# Fitting a nanobody to the end of a helix and its loop

How do you grip a protein where a helix gives way to a loop? At this site, charged side chains, exposed backbone groups and a proline ring lay close together, so a binder had to serve polar and nonpolar neighbours in very little space.

Our target was a PLD phosphodiesterase domain-containing protein from Campylobacterales, possibly just one domain of it: MDTTVIKLFATLIDTSNFNAKNKAFKENIEKFSNLTAEAIQKQVNLELDLSEGATIETAQHKEYLLYALKNAKQAVYIHSPWVRHKVVKEYEKDIESALQKGIKVSIKYGLKPRNRFEKAPIDPESKMLFDKWDKSYPNFKANTDDNHSKILICDDEFMIVGSFNWLSFGGLADKDGDIRGETSSVVKNLDSIQKEIDKFKK

Our starting binder was this nanobody: QVQLQESGGGLVQPGGSLRLSCAASGDVRSIKVLGWYRQSPGKQRELVATINSEGGTNHVYSVKGRFTISRENAKNAWYLQMNSLKPEDTGVYYCHAKINAWLESWGQGTQVTVSS

The predicted pose of the binder on its target:
Amino acid sequence: MDTTVIKLFATLIDTSNFNAKNKAFKENIEKFSNLTAEAIQKQVNLELDLSEGATIETAQHKEYLLYALKNAKQAVYIHSPWVRHKVVKEYEKDIESALQKGIKVSIKYGLKPRNRFEKAPIDPESKMLFDKWDKSYPNFKANTDDNHSKILICDDEFMIVGSFNWLSFGGLADKDGDIRGETSSVVKNLDSIQKEIDKFKK
Amino acid sequence: QVQLQESGGGLVQPGGSLRLSCAASGDVRSIKVLGWYRQSPGKQRELVATINSEGGTNHVYSVKGRFTISRENAKNAWYLQMNSLKPEDTGVYYCHAKINAWLESWGQGTQVTVSS
């Protein structure tokens, strides 16, 4: 095993807890672009806490959805009451890649507006993406459900339940620099996961 | 309604080839996308390849380059050409038609066995 590779990998691990703006982290990534793609992905996966009861804060949620889309072996289930294109487009390529690998992607959405001033639960651009996937992939399913739940499921490996709107909130600061606080928990109990999966099959 | 019937399965040695056929009858124009699935012993049914109404195809990574899905419009038939077969390709192969979000049709399945 090359000692230089070990030292650079150790540097990547050490800096993975720092902001991506760290100069040393950026320089090391560039040196190993051909050799480190797998090592970088392995390091990102190590930062995710997938243990029962783990708490997920606002900014972490995106990485759990990306992890599920890239690493599922059978299925990803997403319940998001609202769907917005500015958020869905960030996952478009990852969703398509999962579908092309034969992974099931099942989405529930469509909390009905409570009054005339509330926007529709899905915007036209997102609906066009869903229609495209529906026509091309038998393993894609999108159904409406007038339900406020916010759920992410990866295979039968883990479920995330909480307050984060998976397909309508990016977890980023608003125009005033404020970020809406959202919290979720990791569930590993198989019976609980299977019960929620069964609701997507309807 | 759409009825699907598979044929072309059988026993083949590793490295061999088989061509599966799926004949469709009934409201064939309603098929939005057709897929081949397989189920190995003790495992869940998994997608293998798809073809949509516009002729676009997709093959899962494990079969890409070895399997080719195609259609013959004049015969309402779809095919899965399977080359360079491996023992892990053994299973029951199903033809599947997605008509809409609520309606789908499955064939009865055809056995493919790859063994030396």

I number residues sequentially along each chain, without an antibody scheme. Every structure and binding effect here was a prediction model's presumably reasonable guess, and none was measured.

At the start, the nanobody's Val33 and Thr50 rested on the target's Pro138. Its Lys98 formed a salt bridge with the target's Asp134 and hydrogen bonds to the backbone of Asp134, Tyr137 and Phe140. Each round tested one change against the baseline, the best design up to then.

## CDR1 beside the proline

Incorporating leucine in place of the nanobody's Val33 was predicted to reduce affinity sharply. Valine had sat against the target's Pro138, but with leucine the model found no reliable way to dock the nanobody. Perhaps the extra carbon had nowhere to go.

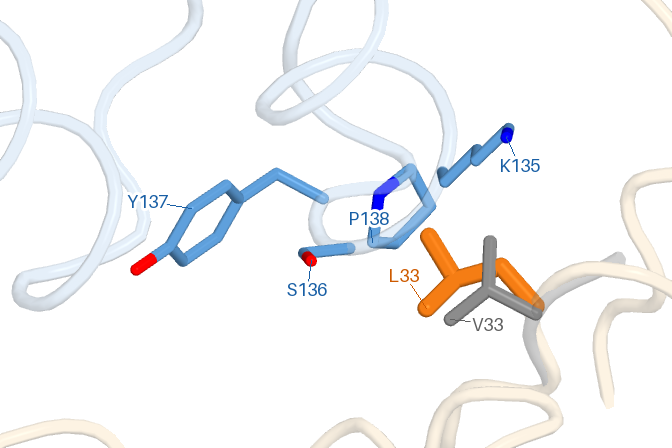
Leucine in place of Val33, overlaid on the earlier pose near the target's Lys135 to Pro138, with the old side chain gray, the new one orange and the target blue. Dashes in these pictures mark polar contacts in a single prediction; the discussion ignores those that don't recur across predictions.

By the model's reckoning, the variant with arginine in place of Val33 was a far weaker binder than the baseline. Again no trustworthy complex emerged. A long, charged side chain was probably a poor partner for the proline's hydrocarbon ring.

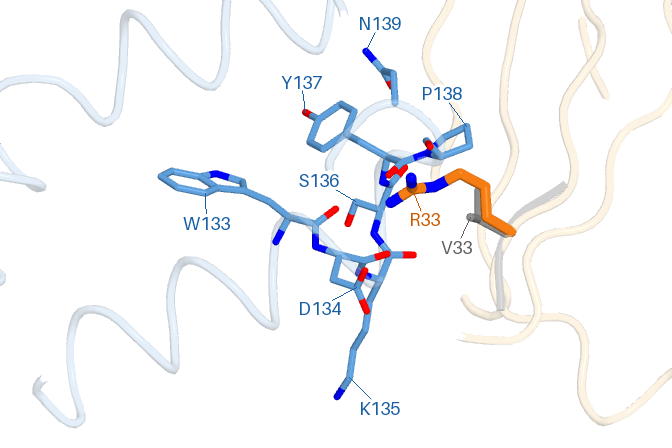
Arginine in place of Val33, overlaid on the earlier pose, with the target's Trp133 to Asn139.

The computed verdict on threonine in place of Val33 was greatly reduced binding, with the docking uncertain. Threonine has nearly valine's shape but trades a methyl for a hydroxyl, which suggested that nonpolar character mattered here as well as size.

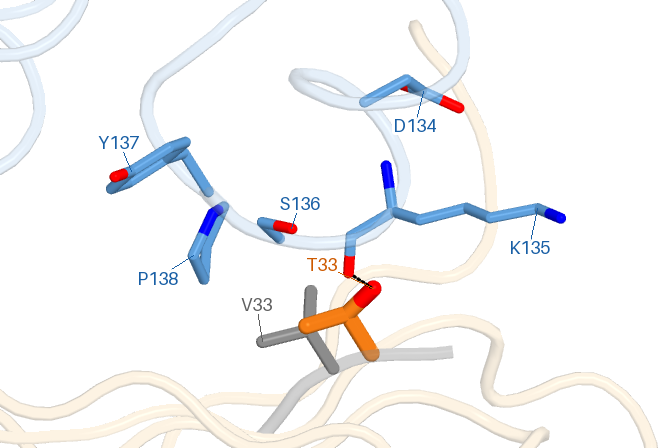
Threonine in place of Val33, with the target's Asp134 to Pro138.

## CDR2 facing Gln100

Introduced into the baseline, tyrosine in place of the nanobody's Asn58 produced a large predicted loss in binding. Asparagine had lain against the target's Gln100 and Tyr137 and hydrogen-bonded to the Gln100 backbone. The variant had no dependable pose, so I could only suspect that the ring was too bulky.

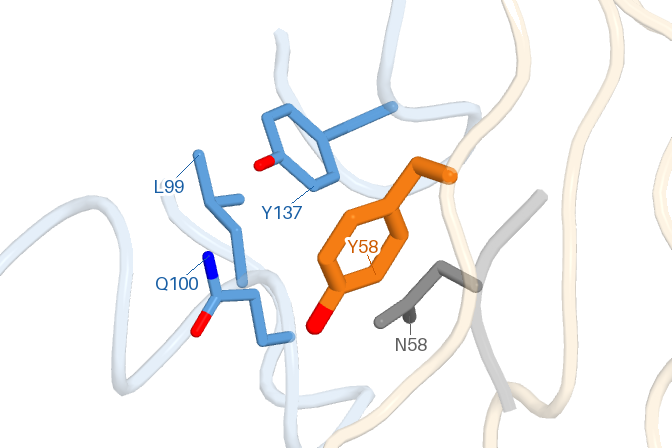
Tyrosine in place of Asn58, with the target's Leu99, Gln100 and Tyr137.

## CDR1 against the helix end

The mutant with phenylalanine in place of the nanobody's Lys32 was expected to bind far more avidly, and it became the baseline. Lysine had made a salt bridge with the target's Asp134 and touched Lys135, whereas the ring lay across both. The nanobody's Val33 now reached Lys135 and its Lys98 pressed against Asp134, although its Trp102 lost the target's Lys202.

Why would giving up a salt bridge help? Exposed ion pairs often earn little in water, and Lys98 already paired with that aspartate. The ring plausibly covered more surface while removing a positive charge from beside Lys135.

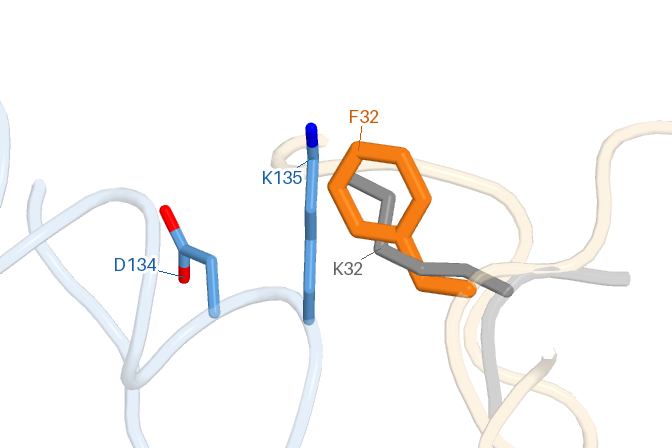
Phenylalanine in place of Lys32, with the target's Asp134 and Lys135.

Incorporating methionine in place of the nanobody's Val33 was predicted to cut affinity steeply. Valine by then nestled against the target's Lys135, Ser136 and Pro138, while methionine yielded no credible complex. Even a flexible nonpolar chain seemed too long.

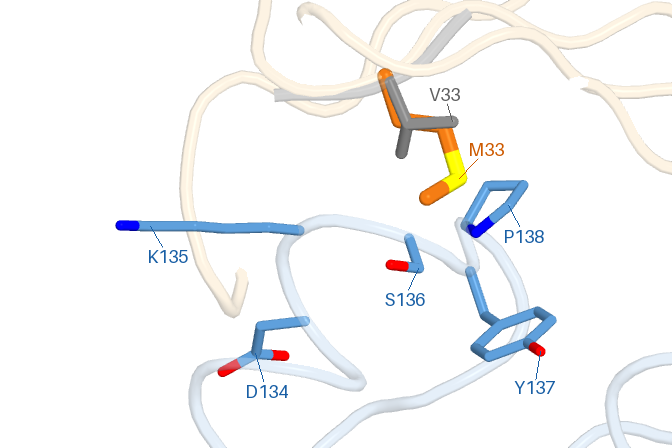
Methionine in place of Val33, overlaid on the earlier pose, with the target's Asp134 to Pro138.

## CDR2 along the loop

By the model's reckoning, tryptophan in place of the nanobody's Thr50 made a stronger binder, and this change was carried forward. Threonine had touched only the target's Pro138. Tryptophan spanned Gln100, Tyr137 and Pro138 and hydrogen-bonded to the Ser136 backbone, presumably through its ring NH. That apparently outweighed the contacts with Gln100 that the nanobody's Asn58 gave up.

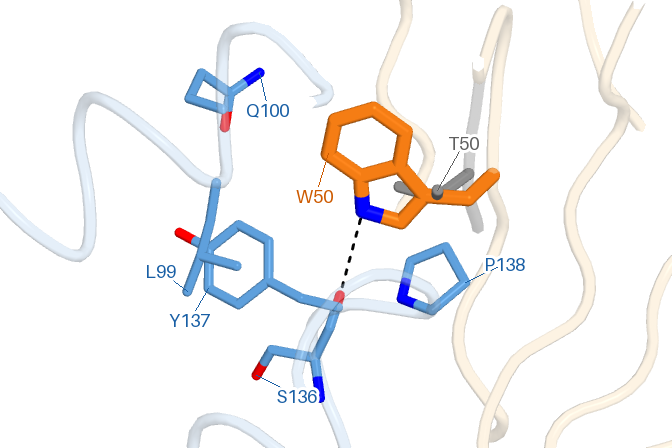
Tryptophan in place of Thr50, with the target's Leu99, Gln100 and Ser136 to Pro138.

The predicted verdict on tyrosine in place of Trp50 was much poorer binding. Tyrosine still met the target's Tyr137 and Pro138 but lost Gln100 and the bond to Ser136. Its hydroxyl, it seemed, could not stand in for the differently placed NH.

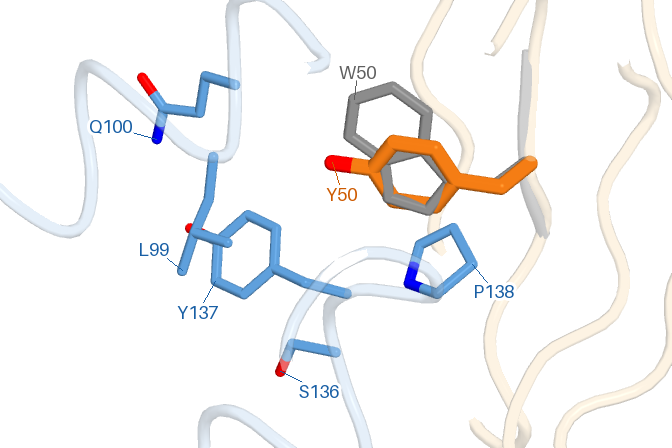
Tyrosine in place of Trp50, with the target's Leu99, Gln100 and Ser136 to Pro138.

Introduced into the baseline, glycine in place of the nanobody's Asn52 caused a heavy loss in computed binding and left the pose unresolved. Asparagine had only grazed the target's Lys135, so contacts did not explain this. Glycine may have loosened CDR2.

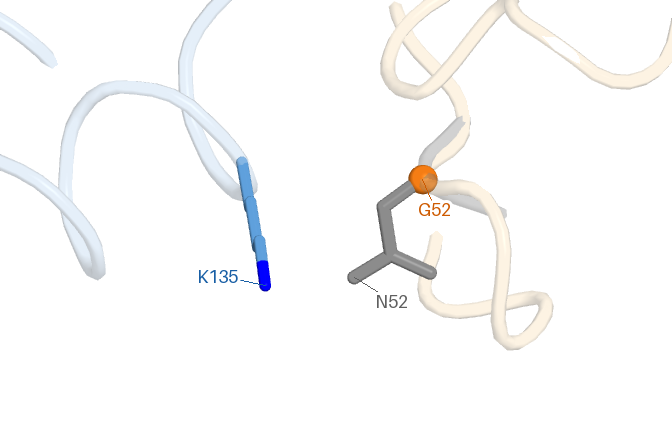
Glycine in place of Asn52, overlaid on the earlier pose, with the target's Lys135.

## CDR3 and CDR2 around Asp134 to Pro138

The mutant with tyrosine in place of the nanobody's His96 was expected to bind more avidly, and it took over as the baseline. Histidine had just brushed the target's Pro138, whereas tyrosine settled against it, as aromatic rings often do with proline. Over in CDR2, Asn52 now met the target's Ser136, and Ser53 hydrogen-bonded to the Lys135 backbone. I took this to mean the whole nanobody sat more snugly.

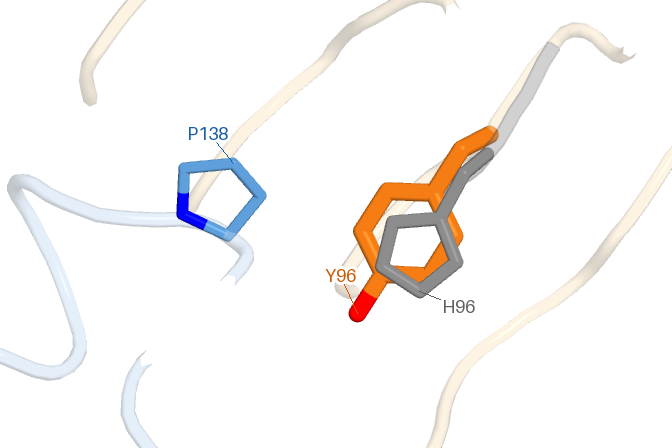
Tyrosine in place of His96, with the target's Pro138.

Incorporating asparagine in place of Tyr96 was predicted to lower affinity drastically. No convincing complex formed, probably because a short polar amide could not replace the ring against the target's Pro138.

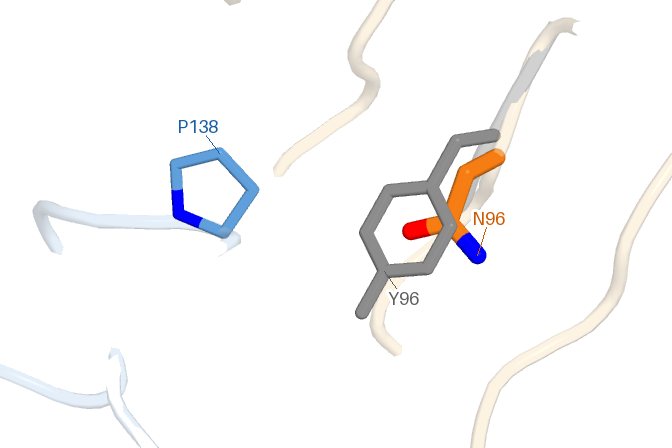
Asparagine in place of Tyr96, overlaid on the earlier pose, with the target's Pro138.

By the model's reckoning, the variant with serine in place of the nanobody's Asn52 was about as good a binder as the baseline, which kept its asparagine. Both side chains touched the target's Ser136, while the nanobody's Lys98 shifted its packing from Asp134 to Pro138. Together with the glycine result, this suggested that a small side chain sufficed here, provided there was one.

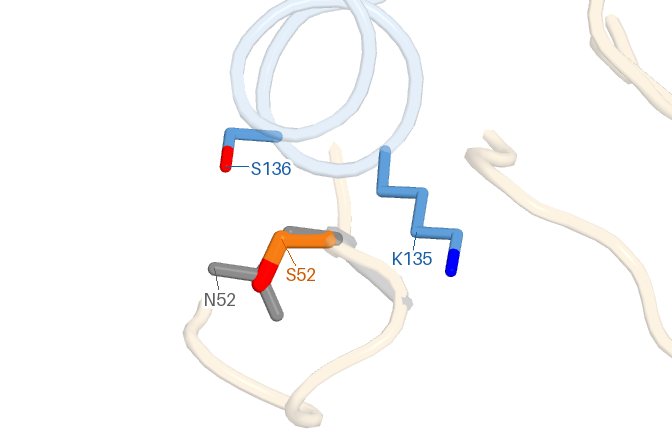
Serine in place of Asn52, with the target's Lys135 and Ser136.

The computed verdict on leucine in place of the nanobody's Ala101 was markedly reduced binding. Alanine had hardly reached the target's Asp134. Leucine pressed against it, and the nanobody's Lys98 gained contact with Pro138. Added contacts did not explain a loss, though leucine may have crowded the charged aspartate or shielded it from water.

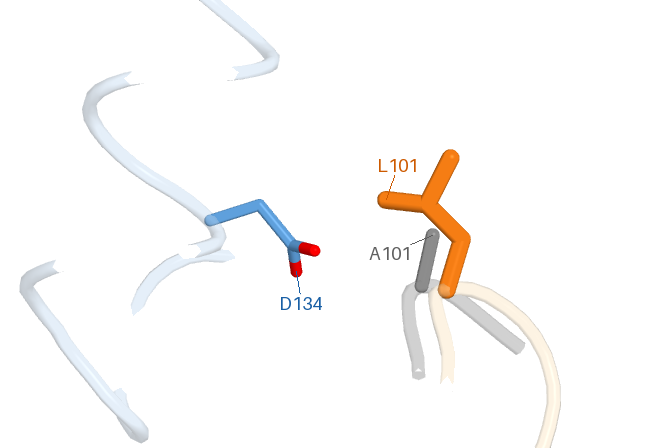
Leucine in place of Ala101, with the target's Asp134.

## The side chains flanking Pro138

Introduced into the baseline, phenylalanine in place of the nanobody's Trp50 brought a large predicted drop in binding. Like tyrosine, it kept the target's Tyr137 and Pro138 but lost Gln100 and the Ser136 bond. The nanobody's Val33 and Ser53 also stopped packing against Lys135, and its Asn58 lost a hydrogen bond it had by then formed with Gln100. An aromatic ring alone was apparently not enough.

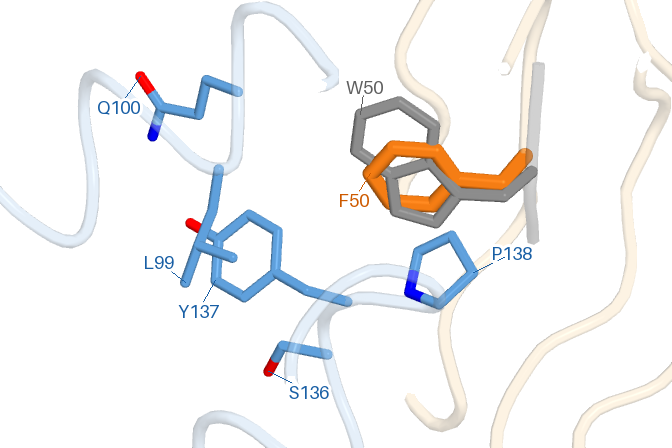
Phenylalanine in place of Trp50, with the target's Leu99, Gln100 and Ser136 to Pro138.

The mutant with threonine back in place of Trp50 was expected to bind far less avidly. Only the target's Pro138 stayed within its reach. The nanobody's Val33, Leu47 and Asn52 also lost Lys135, Asn139 and Ser136 respectively, so tryptophan seemed to have steadied its neighbours.

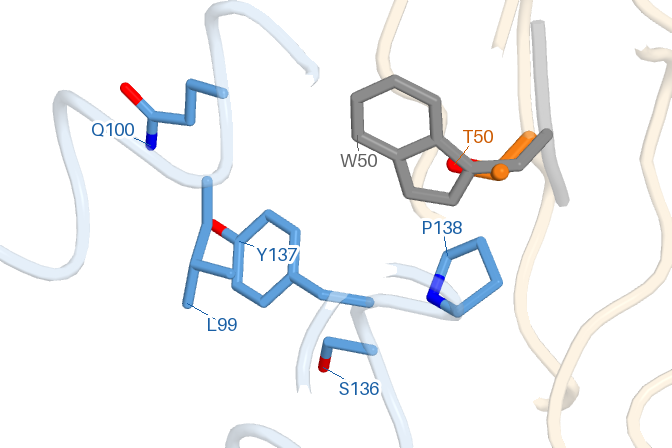
Threonine in place of Trp50, with the target's Leu99, Gln100 and Ser136 to Pro138.

Incorporating valine in place of the nanobody's Tyr96 was predicted to weaken affinity severely. Tyrosine had rested on the target's Pro138, but valine made no lasting contact, and the nanobody's Phe32 slipped off Asp134. Being nonpolar probably could not compensate for being short.

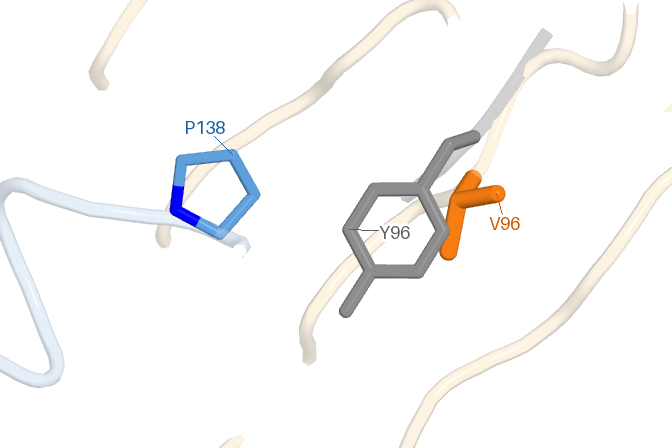
Valine in place of Tyr96, with the target's Pro138.

## The whole interface

The best design carried Phe32, Trp50 and Tyr96. It had a confidently modelled interface and was predicted to bind far better than the starting nanobody.

Its sequence was: QVQLQESGGGLVQPGGSLRLSCAASGDVRSIFVLGWYRQSPGKQRELVAWINSEGGTNHVYSVKGRFTISRENAKNAWYLQMNSLKPEDTGVYYCYAKINAWLESWGQGTQVTVSS

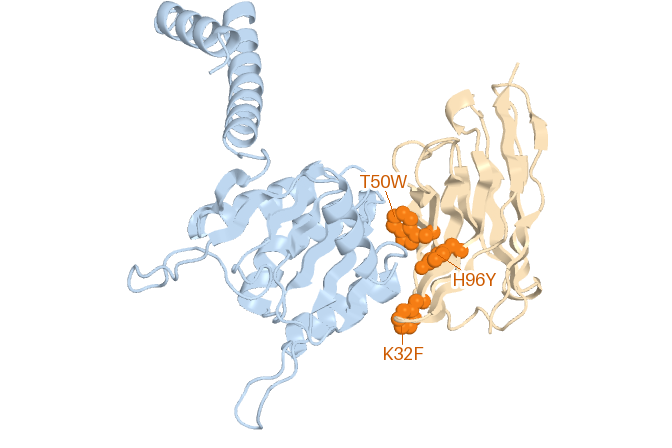
The final complex, with the target pale blue, the nanobody pale orange and the side chains that differ from the start as orange spheres.

So what did this target want? The predictions favored surrounding its Pro138 with the nanobody's compact, nonpolar Val33, its framework Leu47 and the large rings of Trp50 and Tyr96. At binder position 50, tryptophan alone among the residues tried both reached the target's Gln100 and bonded to the Ser136 backbone. At position 32, phenylalanine across the target's Asp134 and Lys135 was preferred to lysine.

The polar contacts came from the nanobody's Lys98, to Asp134 and the nearby backbone, from Ser53, to the Lys135 backbone, and from Asn58, to Gln100. Lys98, Ser53 and Leu47 were never varied, so their importance was only inferred. Position 52 accepted asparagine or serine.

The predictions argued against longer or more polar side chains at binder position 33, anything smaller than tryptophan at 50, short side chains at 96, glycine at 52, tyrosine at 58 and leucine at 101.